The target is a RimJ/RimL family protein N-acetyltransferase from a Euryarchaeota archaeon, and the chain used here may be only one domain of it. Enzymes of this family move an acetyl group from acetyl-coenzyme A onto amino groups of proteins.

Target sequence: MLQCTGENVTESGDWRKDSGDSRPEPALGLLVSDDLEISVPVESDAEELFSVIDANRDYLREWLPWLDDILSIDDEKSMIRNFWNNGDDSVIYVIRLNGAIVGVVSLNWLDWNNRSFGLGYWVSEDWSGRGIATKSCSRLIDHCFSDLGLHRSVIEASVHNIPSRAIAEKLGMRLEGISKDREWLYDHFTDSVMYAITQPEWLGKVNDESALDP

The site on the target mixes several kinds of chemistry. Trp66, Trp84, Ile92, Val104 and Trp122 make up a greasy, largely aromatic area, with Gly120 and Tyr121 beside it. Ile70, Met79 and Phe83 offer another nonpolar patch. Around these sit acidic residues (Asp69, Asp75, Glu156, Glu183), basic ones (Arg81, Arg182) and the polar Asn82 and Asn86.

The binder is a minibinder of 68 residues.

Starting design: MISLTEFMKENLKTLEERKEFLEYAKSQPFSQEDVRKIAFFLIRNDDSGDLARELVKHYGYRSIFSFI

This is the structural model for those sequences.
């Protein structure tokens, strides 16, 4: 019998008690708005995704050092085929604006036992600052809370990653703490800030926005 | 002098060799950068991704393939 923090989950919906096939599966694609959607990439997306990464490499590598190891379309194909698509503890989506890949939003980790997940994201430099990552994260949080039975959403970012922190704040997440020397980044340690929001808190914010709808 | 990447390319051509190297690597104090290089080599060479996931989980470095 699984229990949530401060709540007792004792009835139908304890899907983890069934055989290993009863766990909800993350959606392969989600509509975010009329022109914006997210989807799990297939191998044929590798060329387009690599082109976006390579064109934005100097911009993205400030916080994503592992991109320095993605050096070809074949490297990207290998990630899609052999790593991103093969586990139950993460899910990677490409963000499509009018059909074109402009970024990534991800469940960097899924903790099914504690009903928690960590978000990740980037948007190409030309499309940054337009609410694309925030809207994509918001849609993915909705899916995780309403469809997957998850309860706690986390964003963890370097204290110096101001754009990523701004997204967590726009999502209404609570700053829960600072983890000293949390990440080795190229040649130095950086502190990380942890943001979180729970399903009841998220639902309360959505209802408030609807109530204020002019 | 041979780099870690060159060593792996020349010496880890079979699944059994890569499995043996994984067990060796788990006993070593490899840096995050070296663990990332080993993981990418395993990802390129093993269709399941299981060896790379095992390596990353064993070392526990934060954010090694994270999108933030």
């Amino acid at each position: 019998m699984l229990q949530c923090t401060g709540e007792n989950v004792t009835e139908s919906g304890d899907w983890r008690k069934d055989s290993g096939d009863s766990r909800p599966e993350p959606a392969l694609g989600l509509l975010v708005s009329d022109d914006l959607e997210i989807s799990v990439p297939v191998e044929s997306d590798a060329e387009e995704l690599f082109s976006v990464i390579d064109a934005n490499r100097d911009y993205l590598r400030e916080w994503l050092p592992w991109l320095d190891d993605i050096l070809s379309i074949d490297d990207e194909k290998s990630m899609i085929r052999n790593f991103w698509n093969n586990g139950d503890d993460s899910v990677i989506y490409v963000i499509r604006l009018n059909g074109a890949i402009v970024g990534v939003v991800s469940l960097n980790w899924l903790d099914w036992n504690n009903r928690s997940f960590g978000l990740g994201y980037w948007v190409s430099e030309d499309w940054s600052g337009r609410g694309i990552a925030t809207k994509s994260c918001s849609r993915l949080i909705d899916h995780c809370f309403s469809d997957l039975g998850l309860h706690r959403s986390v964003i963890e970012a370097s204290v110096h990653n101001i754009p990523s922190r701004a997204i967590a704040e726009k999502l209404g997440m609570r700053l829960e703490g600072i983890s000293k020397d949390r990440e080795w980044l190229y040649d130095h340690f950086t502190d990380s800030v942890m943001y979180a929001i729970t399903q009841p808190e998220w639902l309360g914010k959505v209802n408030d926005e609807s109530a204020l709808d002019p | 002098m041979i780099s870690l990447t060159e060593f792996m390319k020349e010496n880890l051509k079979t699944l059994e060799e890569r499995k043996e190297f994984l067990e060796y690597a788990k006993s070593q104090p490899f840096s995050q950068e070296d663990v990332r290089k080993i993981a990418f080599f395993l990802i390129r060479n093993d269709d399941s991704g299981d060896l790379a996931r095992e390596l990353v989980k064993h070392y526990g470095y934060r954010s090694i393939f994270s999108f933030i």

Three parts of it meet the target. Helix 3 brings Arg36, Phe40, Ile43 and Arg44, with Arg36 and Arg44 forming salt bridges to the target's Asp69 and Asp75. The start of helix 4 brings Ala52 and Arg53 to the target's Phe83. The C-terminal tail, from Arg62 to Ile68, runs along the rest of the site, and its Phe67 sits among the target's Trp66, Trp84, Ile92, Val104 and Trp122.

Nothing here has been measured: the structures are models, and each verdict on binding is a computer's judgment of how a predicted interface looks. Each mutant is compared with the baseline, the best design up to that point.

The first mutant carries p.Ser63Gln, in the C-terminal tail, and its predicted binding is about the same as that of the starting design, which remains the baseline. Ser63 rests against the target's Glu183. Gln63 is longer and still polar, but it settles on nothing in particular. Nearby, Arg53 gains a hydrogen bond to the target's Asn82, while Ile43 and Gly49 lose their backbone hydrogen bonds to that same residue. These gains and losses may roughly cancel.

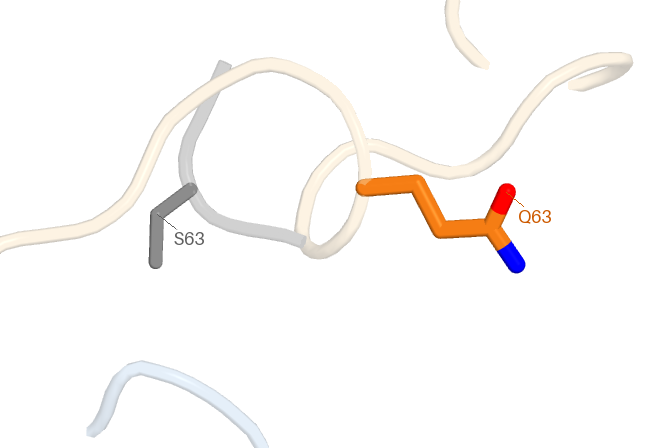
The mutation p.Ser63Gln, with the old binder laid onto the new pose; the old side chain is gray and the new one orange, and no target residue, which would be blue, is close enough to be drawn. Here and below, any dashes link polar atoms that lie close in one sampled model; the text follows the consensus of the predictions, so the two can differ.

Next comes p.Arg53Leu/p.Phe65Trp, a double mutant with far weaker predicted binding, so the baseline does not change. In the baseline, Arg53 on helix 4 lies against the target's Phe83 and Asn86, and Phe65 in the tail lies against Trp66 and Phe83. The model cannot place the mutant on the target with any confidence, so there are no new contacts to read. Leu53 gives up a positive charge and Trp65 adds bulk, but the two changes arrive together and the blame cannot be divided.

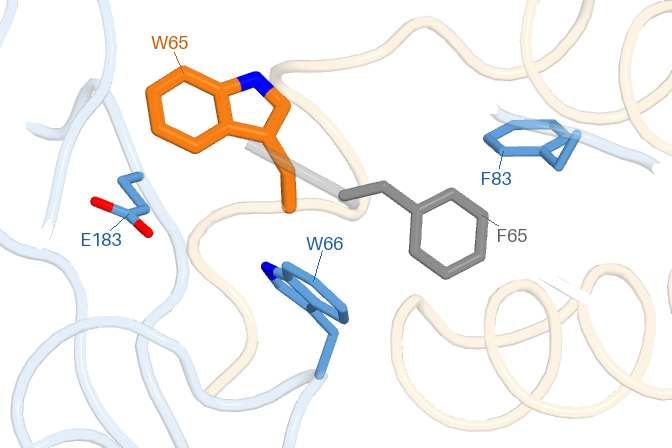
The mutation p.Phe65Trp, with the mutant laid onto the earlier design's pose, near the target's Trp66, Phe83 and Glu183.

The mutant p.Asp46Ser also has far weaker predicted binding, and the baseline stays. Asp46 sits in the loop between helices 3 and 4, where it only grazes the target's Asn82. Serine is smaller and has no charge. Once again the model finds no pose it trusts, and the slight contact of Asp46 in the baseline does not explain so large a drop.

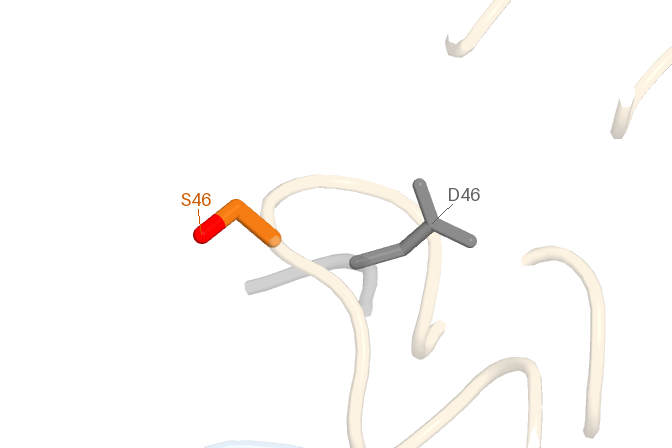
The mutation p.Asp46Ser, with the mutant laid onto the earlier design's pose; no target residue is close enough to be drawn.

At the very end of the tail, p.Phe67Thr/p.Ile68Tyr gives weaker predicted binding and is not kept. Phe67 fills the aromatic area of the target, and its backbone hydrogen-bonds to Asn108 and Tyr121. Ile68 lies against Gly120, Tyr121, Ala157 and Ser164. In the mutant the whole pose shifts, and both new side chains make only light contact with the target. Thr67 is probably too small and too polar to replace a phenyl ring among tryptophans, though Tyr68 changes at the same time and may share in the loss.

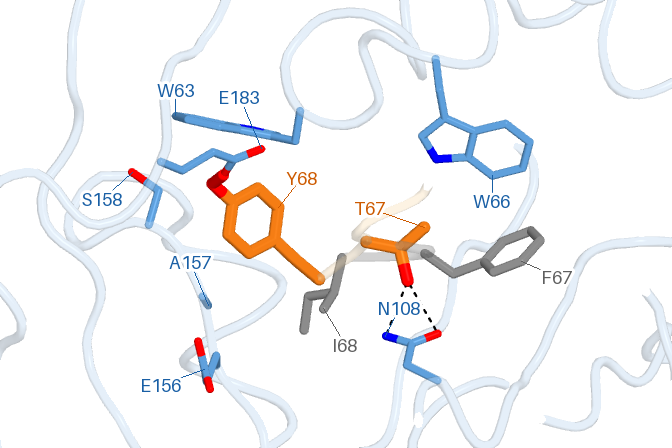
The mutations p.Phe67Thr and p.Ile68Tyr, near the target's Trp66, Asn108, Glu156, Ala157 and Glu183.

With p.Phe40Met/p.Arg53Lys, predicted binding is stronger, and this double mutant becomes the new baseline. Phe40, on helix 3, touches the target's Asp69, Ile70 and Met79. Met40 keeps Ile70 and Met79 but trades Asp69 for Asp75. On helix 4, Lys53 still covers Phe83, and its side chain now hydrogen-bonds to the backbone of Asn86. Elsewhere, the side chain of Gln32 picks up a hydrogen bond to the backbone of the target's Trp184. A flexible, nonpolar methionine plausibly suits the patch around Ile70 and Met79, but the pair was changed together, so neither mutation can claim the gain.

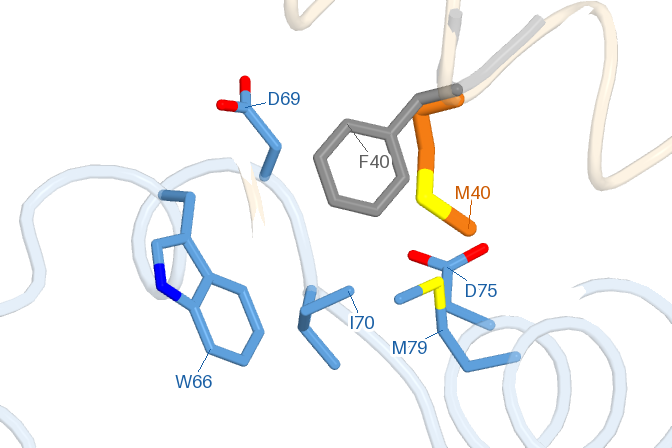
The mutation p.Phe40Met, near the target's Trp66, Asp69, Ile70, Asp75 and Met79.

On this new baseline, p.Arg62Met has weaker predicted binding and is dropped. Arg62, at the start of the tail, forms a salt bridge with the target's Glu183 and hydrogen-bonds to the backbone of Glu156, although it also sits close to the like-charged Arg182. Met62 turns to Trp109 instead. Methionine has no charge to offer an acidic neighbor, which likely accounts for part of the loss. Gln32 also loses its bond to Trp184.

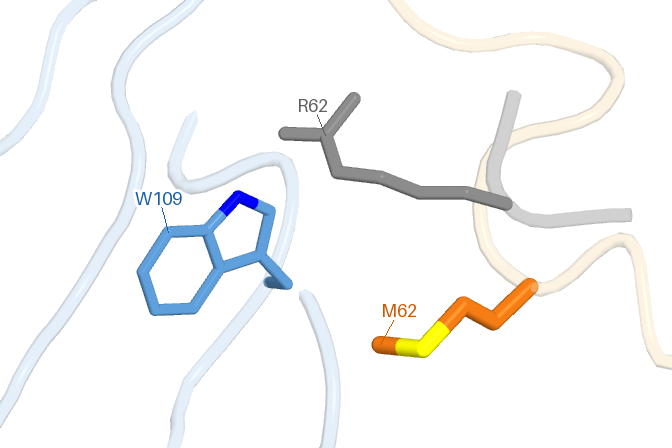
The mutation p.Arg62Met, with the old binder laid onto the new pose, near the target's Trp109.

Tryptophan returns at position 65 in p.Ser48Asp/p.Phe65Trp, and predicted binding is again weaker, leaving the baseline in place. Ser48, in the loop before helix 4, hardly reaches the target's Asn82 and Asn86; Asp48 forms a backbone hydrogen bond to Asn86. Phe65 lies against Trp66, Met79 and Phe83, whereas Trp65 holds no lasting contact with the target. The larger ring may not fit where phenylalanine does, but this mutant, like the earlier one with Trp65, carries a second mutation.

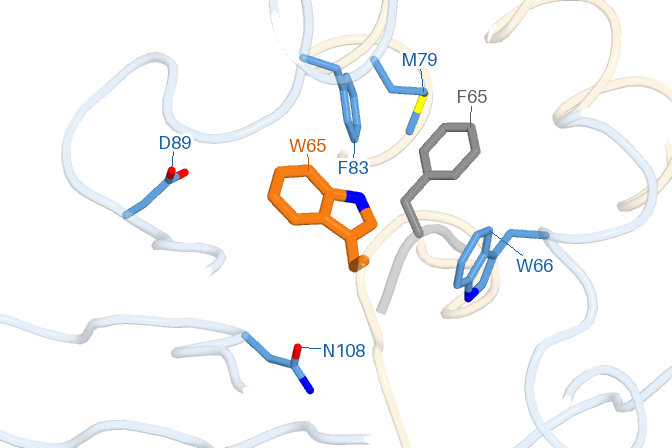
The mutation p.Phe65Trp, near the target's Trp66, Met79, Phe83, Asp89 and Asn108.

Predicted binding is also weaker for p.Ser66Asn, so the baseline holds. The backbone of residue 66 hydrogen-bonds to the target's Trp66 both before and after the change, and Asn66 even adds contact with the target's Asn108. The one recorded loss is at a distance, where Met40 no longer touches Asp75. These contacts do not really explain the result; perhaps the larger side chain is simply a poor fit in this stretch of the tail.

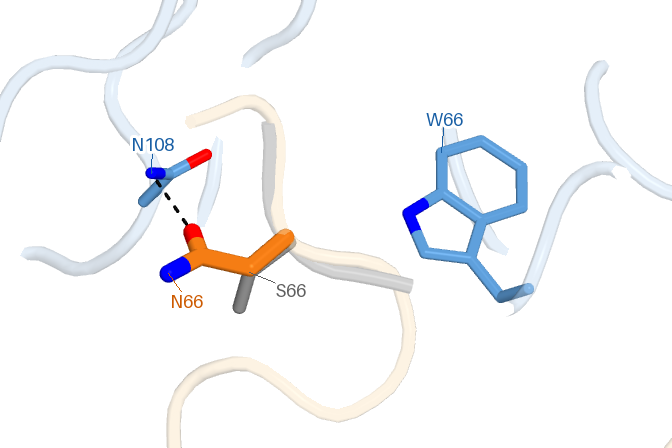
The mutation p.Ser66Asn, near the target's Trp66 and Asn108.

Back on helix 3, p.Ile43Phe has far weaker predicted binding and is set aside. Ile43 lies against the target's Ser78, Met79 and Phe83, and its backbone hydrogen-bonds to Asn82. Phe43 still touches Met79 and Phe83 and adds Asn82, but it loses Ser78 and that backbone bond. Gly49 loses its own backbone bond to Asn82, and Met40 lets go of Met79. Both side chains are nonpolar, so the likelier problem is size: the bulkier ring seems to push the helix out of its best position.

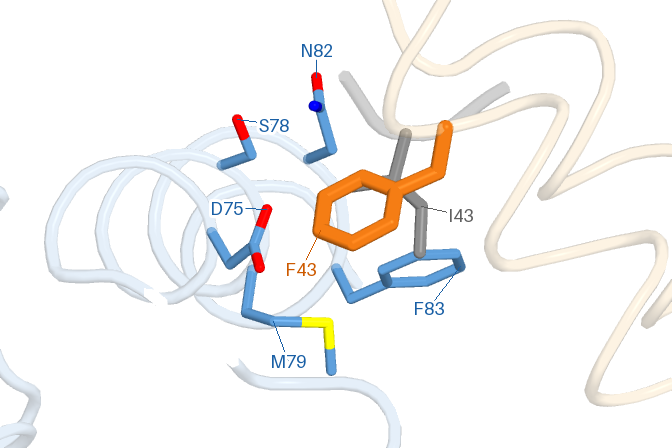
The mutation p.Ile43Phe, near the target's Asp75, Ser78, Met79, Asn82 and Phe83.

The mutant p.Ile68Leu ends in a tie, with predicted binding about the same, and the baseline is unchanged. Ile68, the last residue of the binder, touches the target's Gly120, Tyr121, Ala157 and Ser164, and Leu68 touches exactly the same four. The two side chains are alike in size and greasiness, which fits the even result.

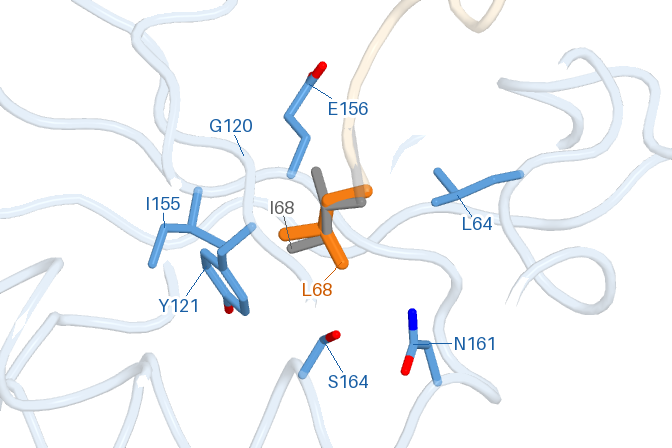
The mutation p.Ile68Leu, near the target's Leu64, Gly120, Tyr121, Ile155, Glu156, Asn161 and Ser164.

Position 63 comes up again with p.Ser63Ala, and this time predicted binding is weaker, so Ser63 stays. In the current baseline Ser63 does more than it did in the starting design: it hydrogen-bonds to the target's Glu183 as well as resting on it. Ala63 does neither. Alanine's side chain cannot hydrogen-bond, a plausible reason for the loss. Contacts made by Gln32, Met40 and Ile43 also disappear, so the effect is not purely local.

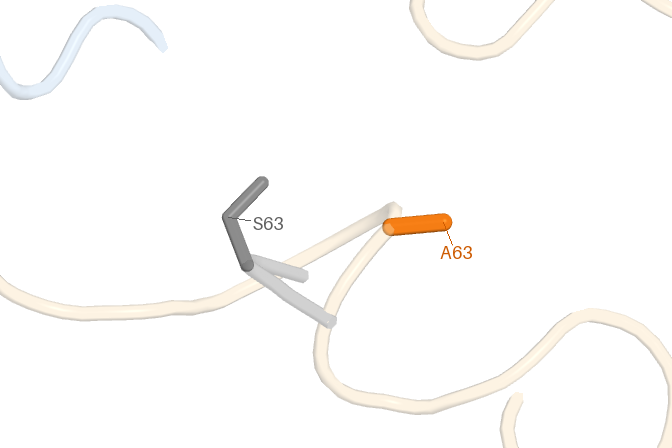
The mutation p.Ser63Ala, with the old binder laid onto the new pose; no target residue is close enough to be drawn.

The mutant p.Phe65Leu tests position 65 on its own, and predicted binding is far weaker; the baseline keeps its phenylalanine. Leu65 still touches the target's Met79 and Phe83 but loses Trp66. The backbone hydrogen bonds from Ile43 and Gly49 to Asn82 go too. Leucine is greasy but not aromatic, so it probably makes a poorer partner for the tryptophan.

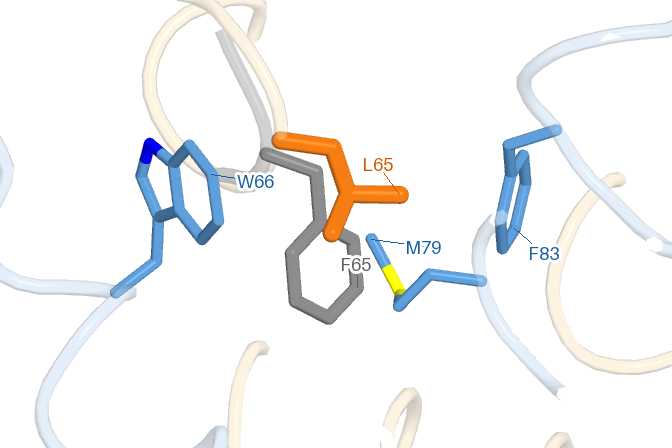
The mutation p.Phe65Leu, near the target's Trp66, Met79 and Phe83.

The same swap two residues along, p.Phe67Leu, gives weaker predicted binding and is not carried forward. Phe67 reaches deep into the aromatic area, touching Trp66, Trp84, Ile92, Val104 and Trp122 among others. Leu67 loses all of these and only skims Leu64, Asn108, Leu119, Gly120 and Tyr121. Its neighbor Ile68 loses Ala157 and Ser164 as well. Leucine is nonpolar, so greasiness alone does not seem to be enough here; the size and flatness of the aromatic ring appear to matter.

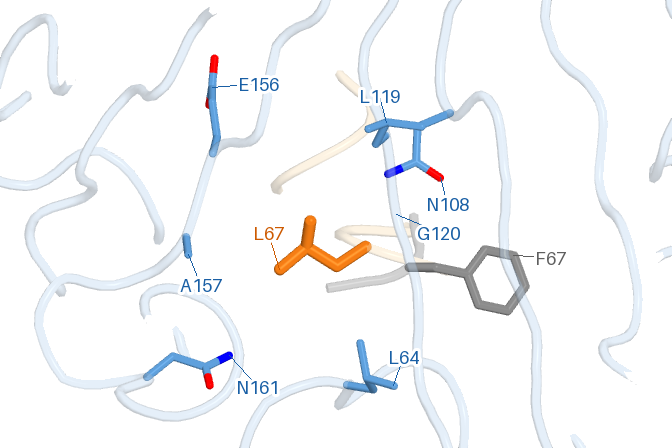
The mutation p.Phe67Leu, near the target's Leu64, Asn108, Leu119, Gly120, Glu156, Ala157 and Asn161.

With p.Ser63Val, predicted binding is weaker, much as with alanine, and the baseline stands. Val63 loses both the hydrogen bond to the target's Glu183 and the contact with it. It is larger than alanine but equally unable to hydrogen-bond through its side chain, which suggests that filling space does not make up for lost polarity. The bond from Gln32 to Trp184 and the backbone bond from Ile43 to Asn82 are lost too.

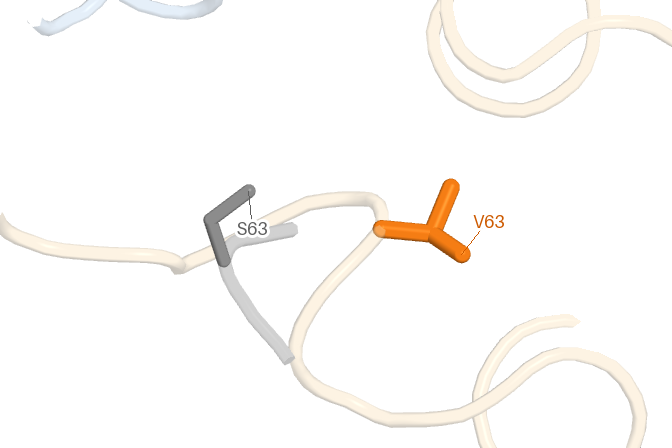
The mutation p.Ser63Val, with the old binder laid onto the new pose; no target residue is close enough to be drawn.

On helix 3, p.Gln32Tyr has stronger predicted binding and becomes the baseline. Gln32 relies on one side-chain hydrogen bond to the backbone of the target's Trp184. Tyr32 gives that up and lies against Pro65 and Trp184 instead, an aromatic ring meeting nonpolar partners, which is a likely source of the gain. Asp46 also forms a salt bridge with the target's Arg81, while Gly49 loses its backbone bond to Asn82.

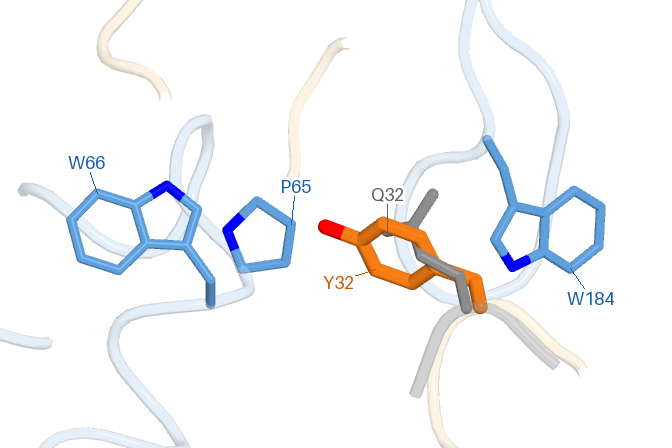
The mutation p.Gln32Tyr, near the target's Pro65, Trp66 and Trp184.

Right beside the new tyrosine, p.Glu33Pro makes predicted binding far weaker and is rejected. Glu33 barely meets the target's Trp184 and Tyr186. Pro33 actually rests more firmly on Trp184, yet Tyr32 loses both Pro65 and Trp184, and Ile43 loses Met79. Proline fits poorly within most helices, so a disturbed helix 3 is a reasonable suspect.

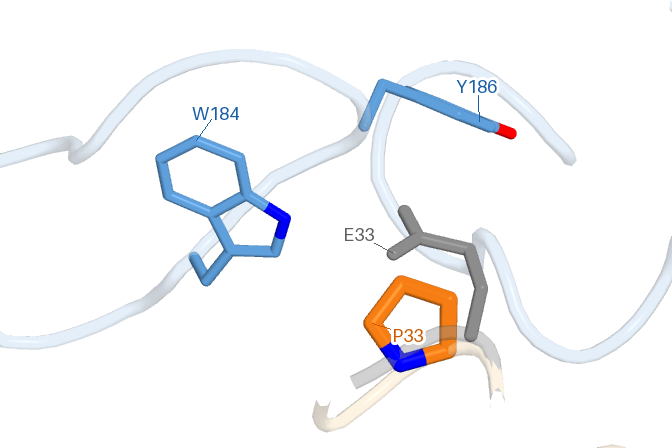
The mutation p.Glu33Pro, near the target's Trp184 and Tyr186.

On helix 4, p.Ala52Ile gives weaker predicted binding, and Ala52 remains. Both side chains touch the target's Phe83, so the direct contact survives. What goes is elsewhere: Tyr32 loses Pro65, and Asp46 loses its salt bridge with Arg81. The extra bulk of isoleucine may force small shifts across the interface.

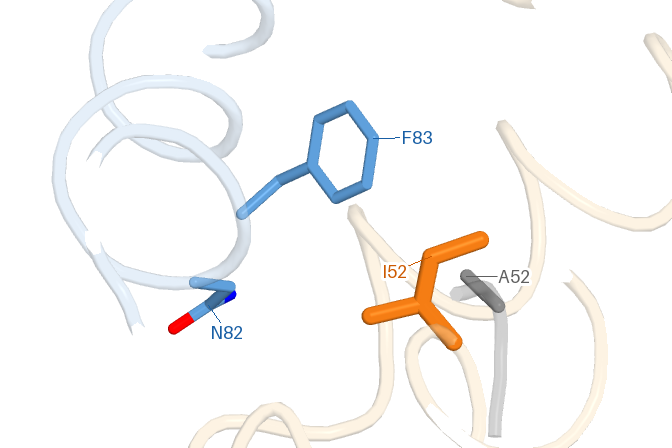
The mutation p.Ala52Ile, near the target's Asn82 and Phe83.

Finally, p.Met40Phe/p.Lys53Arg restores the two original side chains while keeping Tyr32, and predicted binding is far weaker. Phe40 gains the target's Trp66 and Asp69 but loses Asp75. Lys53 has been hydrogen-bonding to the backbone of Phe83 and Asn86 and to Ser90, with a salt bridge to Asp89; Arg53 keeps only the bond to Phe83, along with its contact with Phe83 and Asn86. Both carry a positive charge, so charge alone cannot explain the difference. The two mutations again come as a pair, and their effects cannot be separated.

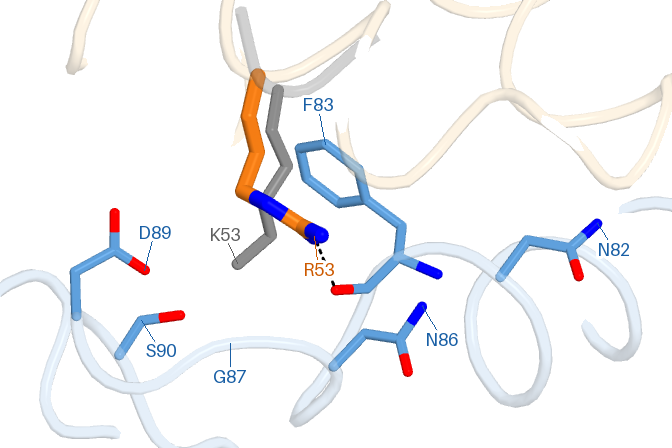
The mutation p.Lys53Arg, near the target's Asn82, Phe83, Asn86, Asp89 and Ser90.

The best design is therefore the starting one with p.Gln32Tyr/p.Phe40Met/p.Arg53Lys, and its predicted binding is far stronger than the start's.

Final design: MISLTEFMKENLKTLEERKEFLEYAKSQPFSYEDVRKIAMFLIRNDDSGDLAKELVKHYGYRSIFSFI

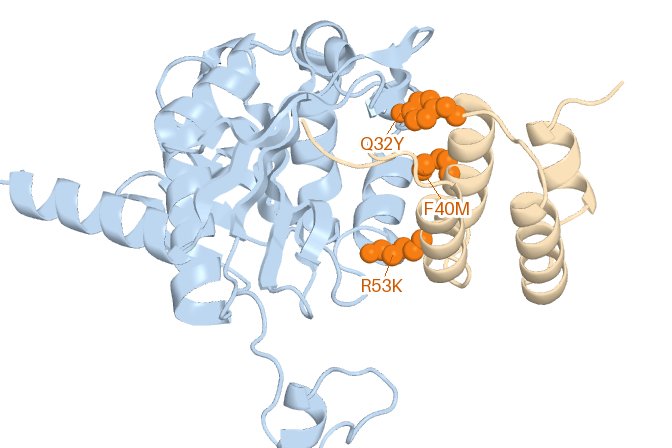
The whole final complex, with the target in pale blue, the binder in pale orange, and the side chains that differ from the start shown as orange spheres.

What the predictions favor for this target is, first, aromatic side chains at the places where it shows its own tryptophans. Phe67 belongs in the area formed by Trp66, Trp84, Ile92, Val104 and Trp122, where leucine falls short and threonine, tested alongside another change, does no better. Phe65 belongs against Trp66, Met79 and Phe83: leucine alone costs a great deal, and tryptophan does poorly both times, though never tested by itself. Tyr32 suits Pro65 and Trp184 better than glutamine does.

Greasy side chains of modest size suit the positions around them. Ile43 fits near Met79 and Phe83 where phenylalanine does not, Ala52 is preferred to isoleucine against Phe83, and position 68 accepts isoleucine or leucine equally. Met40 and Lys53 are favored over phenylalanine and arginine on two occasions, but always as a pair, so how much each contributes remains open.

Polar and charged groups matter at the edges. Arg62 answers the acidic Glu156 and Glu183, and methionine there is weaker. Ser63 does best where it can hydrogen-bond to Glu183; alanine and valine cannot, while glutamine is neutral in the starting design, where that bond is absent. Ser66 is better left alone than changed to asparagine, and Asp46 better than serine, although the contacts do not fully say why. Arg36 and Arg44 pair with Asp69 and Asp75 in the final model, but neither was ever varied, so their value is assumed rather than tested.

The things to avoid are extra bulk at Ile43 and Ala52, a proline at position 33 in helix 3, and the loss of either phenylalanine in the tail. A new contact is also no guarantee: Asn66, Phe43 and Pro33 each gain one, and each is still predicted to bind more weakly.